Redesigning a minibinder against DinB

On damage-inducible protein DinB from an Actinomycetota bacterium, the surface covered by this 77-residue minibinder spans helices, loops and a stretch of strand, with aromatic rings set among acidic and basic side chains. All structures and binding effects described here come from computational prediction rather than measurement.

Target sequence: MISVERLLKHMAWANQKVYSAAENLPDEAFGAYIVNPEWTVARILEHIVGGATWYVNRLEIEKWKEIPTPKSGADVRVLKTMLADFDAKILSAVKHGEGKITGKYDGKDITRERSTIISQAVHHATEHRAQLIDALEFKGYKVIRFIADATWTSPKEFTCHQITR

Starting binder: MDPLFKFLIDILRTTKDPEVILETIKTLRDLFKSGALKGITYDDKTQARRAAYKAVQENGNDDADEELVNFMFDVFN

The binder meets this surface with its second, third and fourth helices. Each round changes the current lead, the best design so far.

Round 1 makes M72L and F73G in helix 4, and the predicted effect is positive. Met72 rests against target Trp64, whereas Leu72 reaches both Trp64 and Trp54. Gly73 gives up most of the phenylalanine's contact with Trp54. A branched leucine may serve both rings well enough to make the phenylalanine unnecessary, though neither change is tested alone. Both are carried forward.

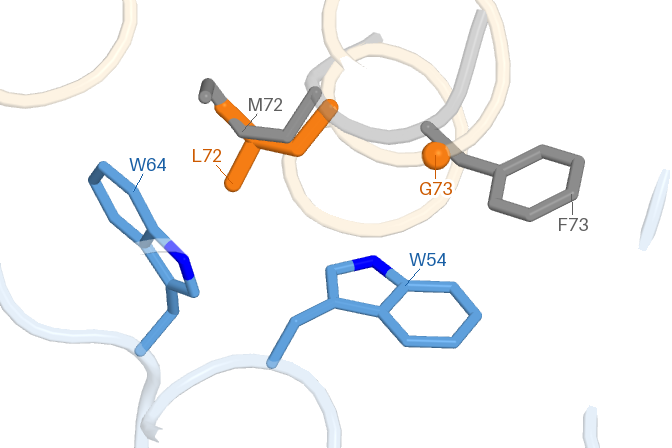
M72L and F73G beside target Trp54 and Trp64, with old side chains gray, new ones orange and target residues blue. Each close-up shows one of several predicted models, with close polar atoms joined by dashes; the text goes by what most predictions agree on, which may be fewer bonds.

Round 2 pairs R50E in helix 3 with D65L in helix 4, with a strongly negative predicted effect. Arg50 forms a salt bridge with target Glu66 and hydrogen bonds to Thr69 and the Ile67 backbone. Glutamate replaces these with a probably repulsive meeting of two acids, and binder Arg49 also loses its links to target Glu66 and Ile67. Leu65, like the aspartate, lies against target Lys63.

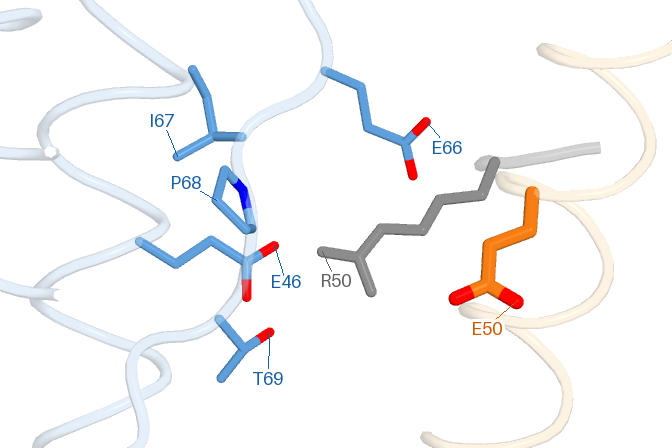
R50E near target Glu66, Ile67 and Thr69.

For N70D and D74E in helix 4, round 3 gives a negative predicted effect. Both positions stay in contact with target Tyr105, but the hydrogen bond from position 70 moves from the backbone of Lys104 to that of Asp106. Binder Arg29 and Lys33 each lose a contact with Tyr105, suggesting that even conservative changes can disturb this patch.

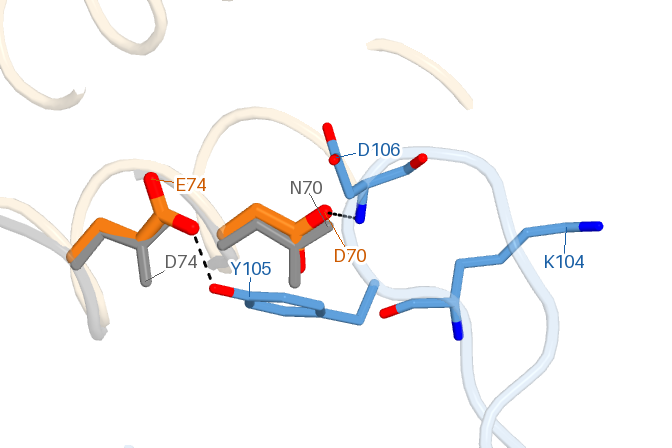
N70D and D74E with target Lys104, Tyr105 and Asp106.

Round 4 introduces V69Q and F76R in helix 4; the predicted effect is strongly negative. Val69 nestles against target Trp54, Asn57 and Arg58, while glutamine offers only a hydrogen bond to Asn57. The salt bridge from binder Glu66 to target Arg58 also disappears. Arg76 hydrogen-bonds to target His47 and adds contact with Trp54, apparently too little to compensate.

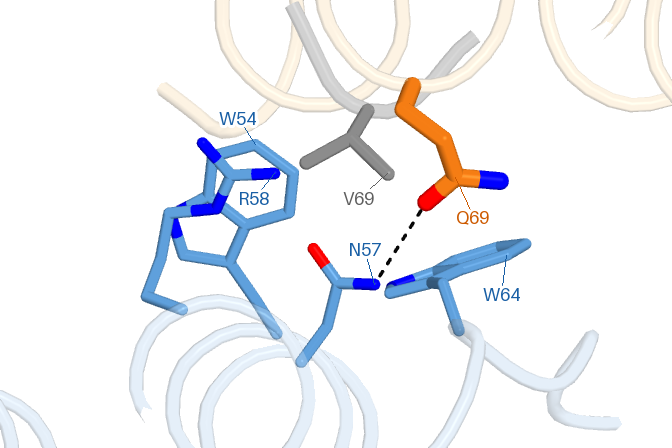
V69Q among target Trp54, Asn57, Arg58 and Trp64.

In round 5, R29A in helix 2 and D65T have a strongly negative predicted effect. Arg29 lies against target Tyr105, hydrogen-bonds to it and pairs with Asp106. Alanine has neither the reach nor the charge to do so, and Thr65 loses contact with target Lys63. Either loss could contribute.

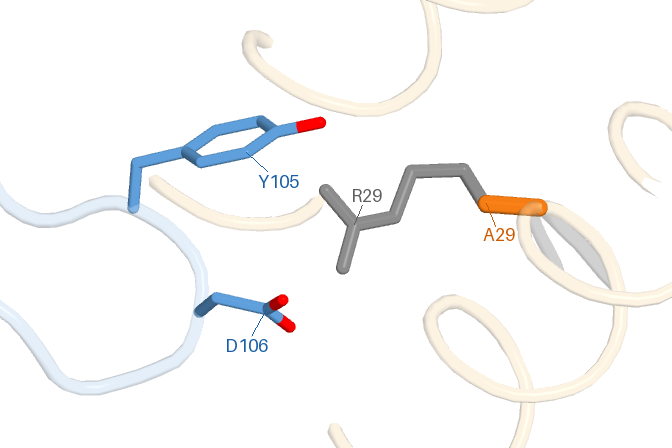
R29A opposite target Tyr105 and Asp106.

Round 6 tries R29F with D74I, and the predicted effect is negative. Phe29 touches target Tyr105 and Asp106 but cannot supply arginine's hydrogen bond or salt bridge. Ile74 only grazes Tyr105, to which Asp74 hydrogen-bonds. This patch seems to need polar partners as well as surface coverage.

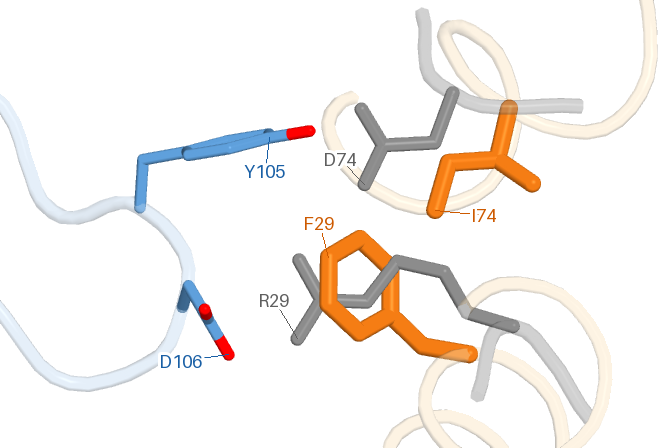
R29F and D74I around target Tyr105 and Asp106.

F32I in helix 2 and Y42M in helix 3 give round 7 a positive predicted effect. Position 32 has no lasting target contact before or after. Met42 loses tyrosine's hydrogen bond to target Arg43, but stays against Glu38 and Arg43 and adds Trp39. Binder Asp43 now forms a salt bridge with target Arg43, and binder Thr46 hydrogen-bonds to it. The flexible methionine plausibly fits this site better, although Ile32 may help indirectly. Both changes join the current lead.

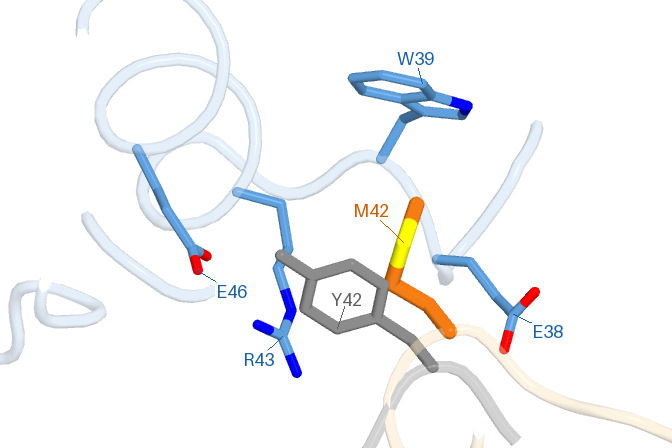
Y42M beside target Glu38, Trp39, Arg43 and Glu46.

The predicted effect of R29L and L72K in round 8 is negative. Leu29 loses arginine's contacts with target Tyr105 and Asp106. Lys72 still touches both target tryptophans and adds a hydrogen bond to the Gly50 backbone, but drawing its charge out of water may carry a cost.

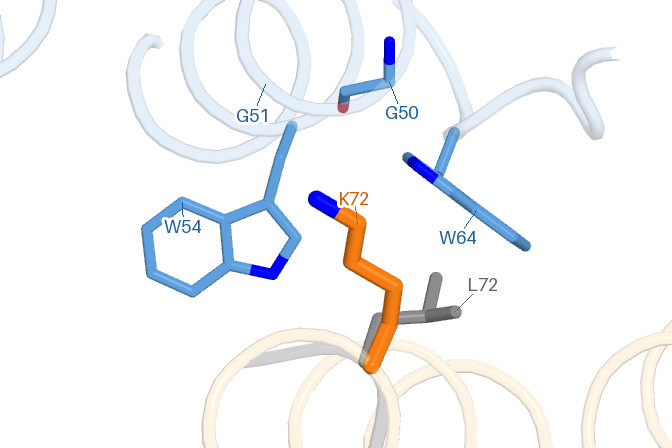
L72K near target Gly50, Trp54 and Trp64.

Round 9 combines R49M in helix 3 with E66R in helix 4, for a strongly negative predicted effect. Met49 remains against target Trp64 but forfeits salt bridges to target Glu46 and Glu66 and a hydrogen bond to the Ile67 backbone. Binder Arg66 still touches target Lys104, without glutamate's bond to that backbone or its salt bridge to Arg58. Lost charge pairing at either site is a likely cause.

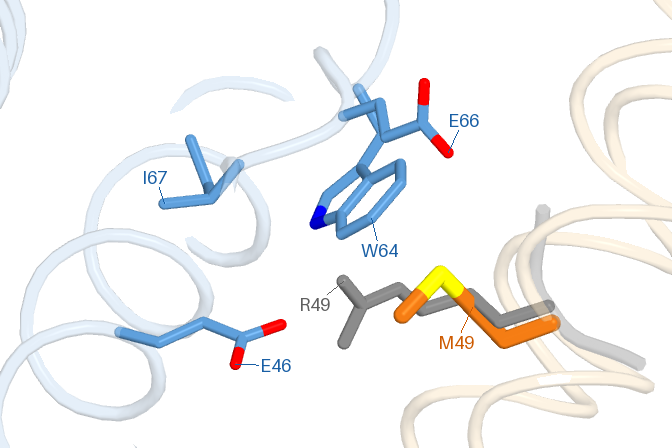
R49M with target Glu46, Trp64, Glu66 and Ile67.

With M42Y and V69D in round 10, the predicted effect is strongly negative. The restored tyrosine hydrogen-bonds to target Glu46 but leaves Trp39, and binder Asp43 and Thr46 release target Arg43. Asp69 gains a salt bridge to target Arg58 at the expense of valine's close fit. A new ion pair does not guarantee a better design.

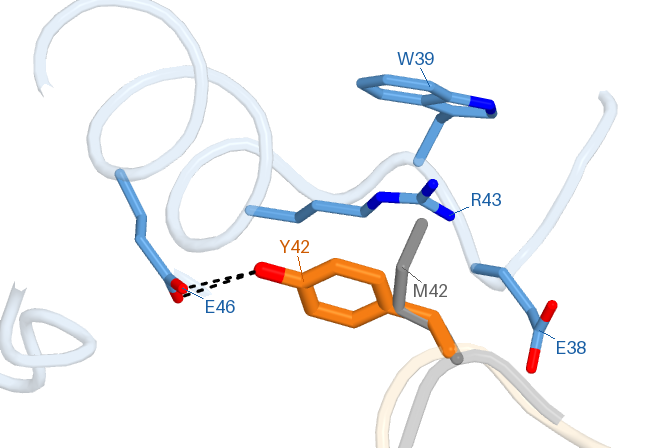
M42Y among target Glu38, Trp39, Arg43 and Glu46.

Round 11 makes T41A, in the loop before helix 3, and M42A, with a negative predicted effect. Position 41 only brushes target Glu38 in either form. Ala42 still touches Glu38 but falls short of Trp39 and Arg43, so the loss of methionine's reach is the likelier explanation.

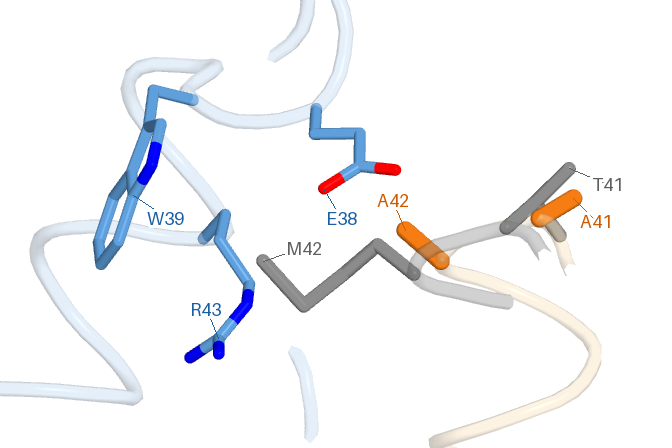
T41A and M42A beside target Glu38, Trp39 and Arg43.

M42Q and E66P follow in round 12, and their predicted effect is strongly negative. The binder cannot be placed reliably on the target, so there are no new contacts to interpret. Proline removes the charge that pairs with target Arg58 and may distort helix 4, but glutamine's part is unknown.

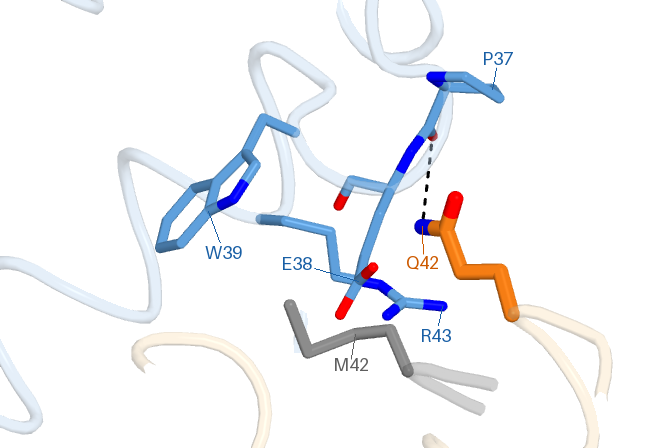
M42Q with target Glu38, Trp39 and Arg43.

In round 13, the predicted effect of E66Q and F76I is strongly negative. Glutamine is close to glutamate in size, yet keeps only faint contact with target Arg58 and Lys104, which suggests that the charge matters. Ile76 also loses the hydrogen bond between the Phe76 backbone and target His47, so the cost may be shared.

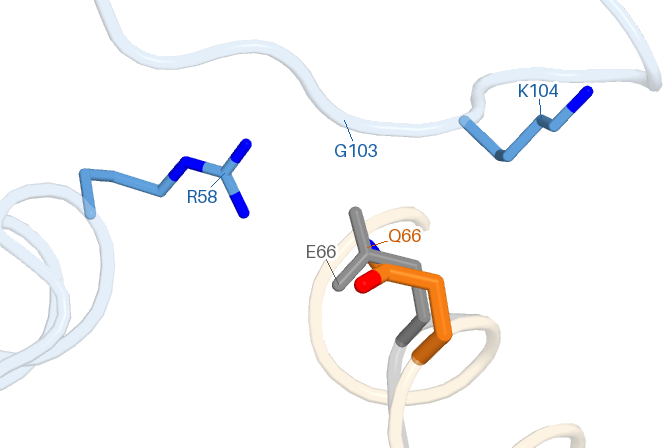
E66Q near target Arg58, Gly103 and Lys104.

Round 14 brings M42I and F76S, whose predicted effect is strongly negative. Ile42 retains target Glu38 and Trp39 but no longer reaches Arg43. Ser76 merely skims Trp39 and His47, without the backbone hydrogen bond to the latter. Phenylalanine may help hold this end of helix 4 in position.

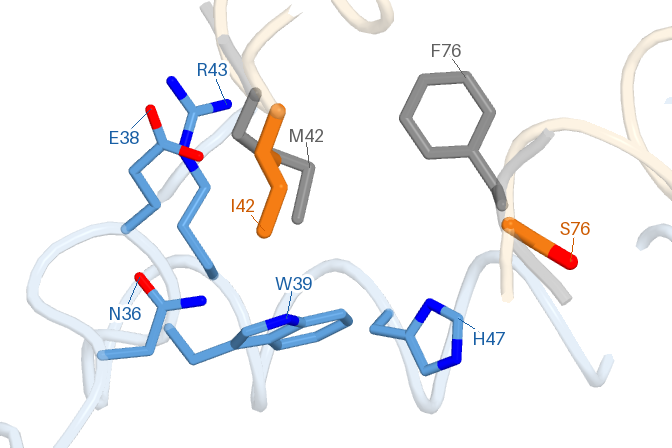
M42I and F76S with target Glu38, Trp39, Arg43 and His47.

V69A and L72D produce a negative predicted effect in round 15. Ala69 keeps its backbone hydrogen bond to target Trp54 and touches Trp64, but loses valine's fit against Trp54, Asn57 and Arg58. Asp72 contacts both tryptophans and hydrogen-bonds to Trp64, though a carboxylate probably suits these largely nonpolar surroundings less than leucine does.

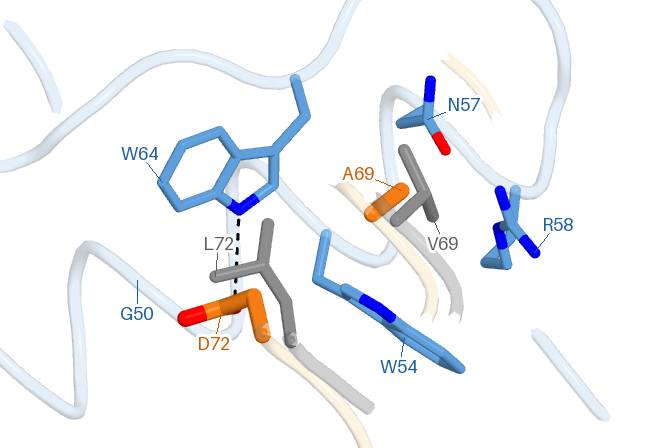
V69A and L72D among target Trp54, Asn57, Arg58 and Trp64.

Round 16 tests R49F and E66W; the predicted effect is strongly negative. Phe49 lies against target Trp64, and Trp66 against target Gly103 and Lys104, but both positions lose their salt bridges and hydrogen bonds. As in round 9, contact alone seems a poor substitute for matched charges.

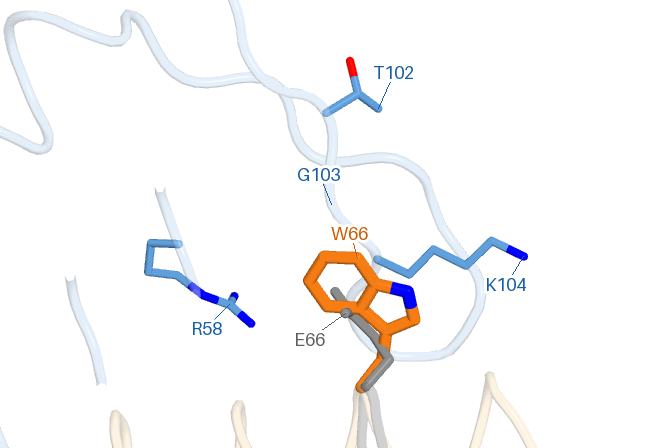
E66W beside target Arg58, Gly103 and Lys104.

The best design overall is the lead from round 7, which carries F32I, Y42M, M72L and F73G. Relative to the start, the predicted effect is strongly positive, and the interface is modelled with confidence.

Final binder: MDPLFKFLIDILRTTKDPEVILETIKTLRDLIKSGALKGITMDDKTQARRAAYKAVQENGNDDADEELVNFLGDVFN

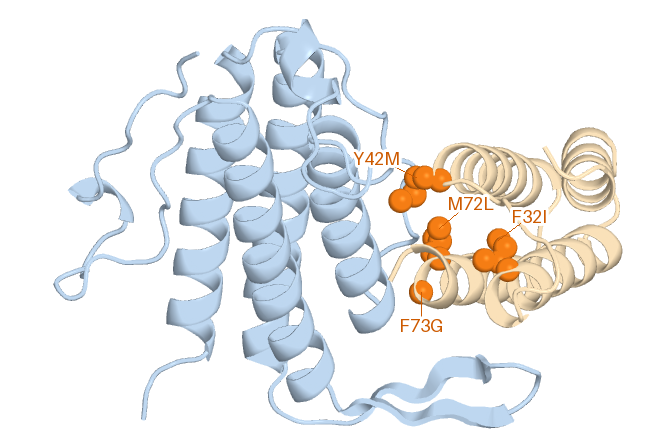
The final complex, with the target pale blue, the binder pale orange and side chains that differ from the start as orange spheres.

Against this target, the predictions favor moderately sized nonpolar side chains at the tryptophans: binder Met42 at target Trp39, Val69 at Trp54, and Leu72, accompanied by Gly73, at Trp54 and Trp64. Around them, they favor complementary charges, with binder Arg49 and Arg50 facing target Glu46 and Glu66, binder Glu66 facing target Arg58, and binder Arg29 facing target Asp106. They also favor keeping binder Asn70 and Asp74 beside target Tyr105, and binder Phe76 near target His47. Because the changes come in pairs, each preference is an inference. Taken together, the predictions argue against removing or reversing the paired charges, shortening the side chain at position 42, and placing polar side chains at positions 69 and 72.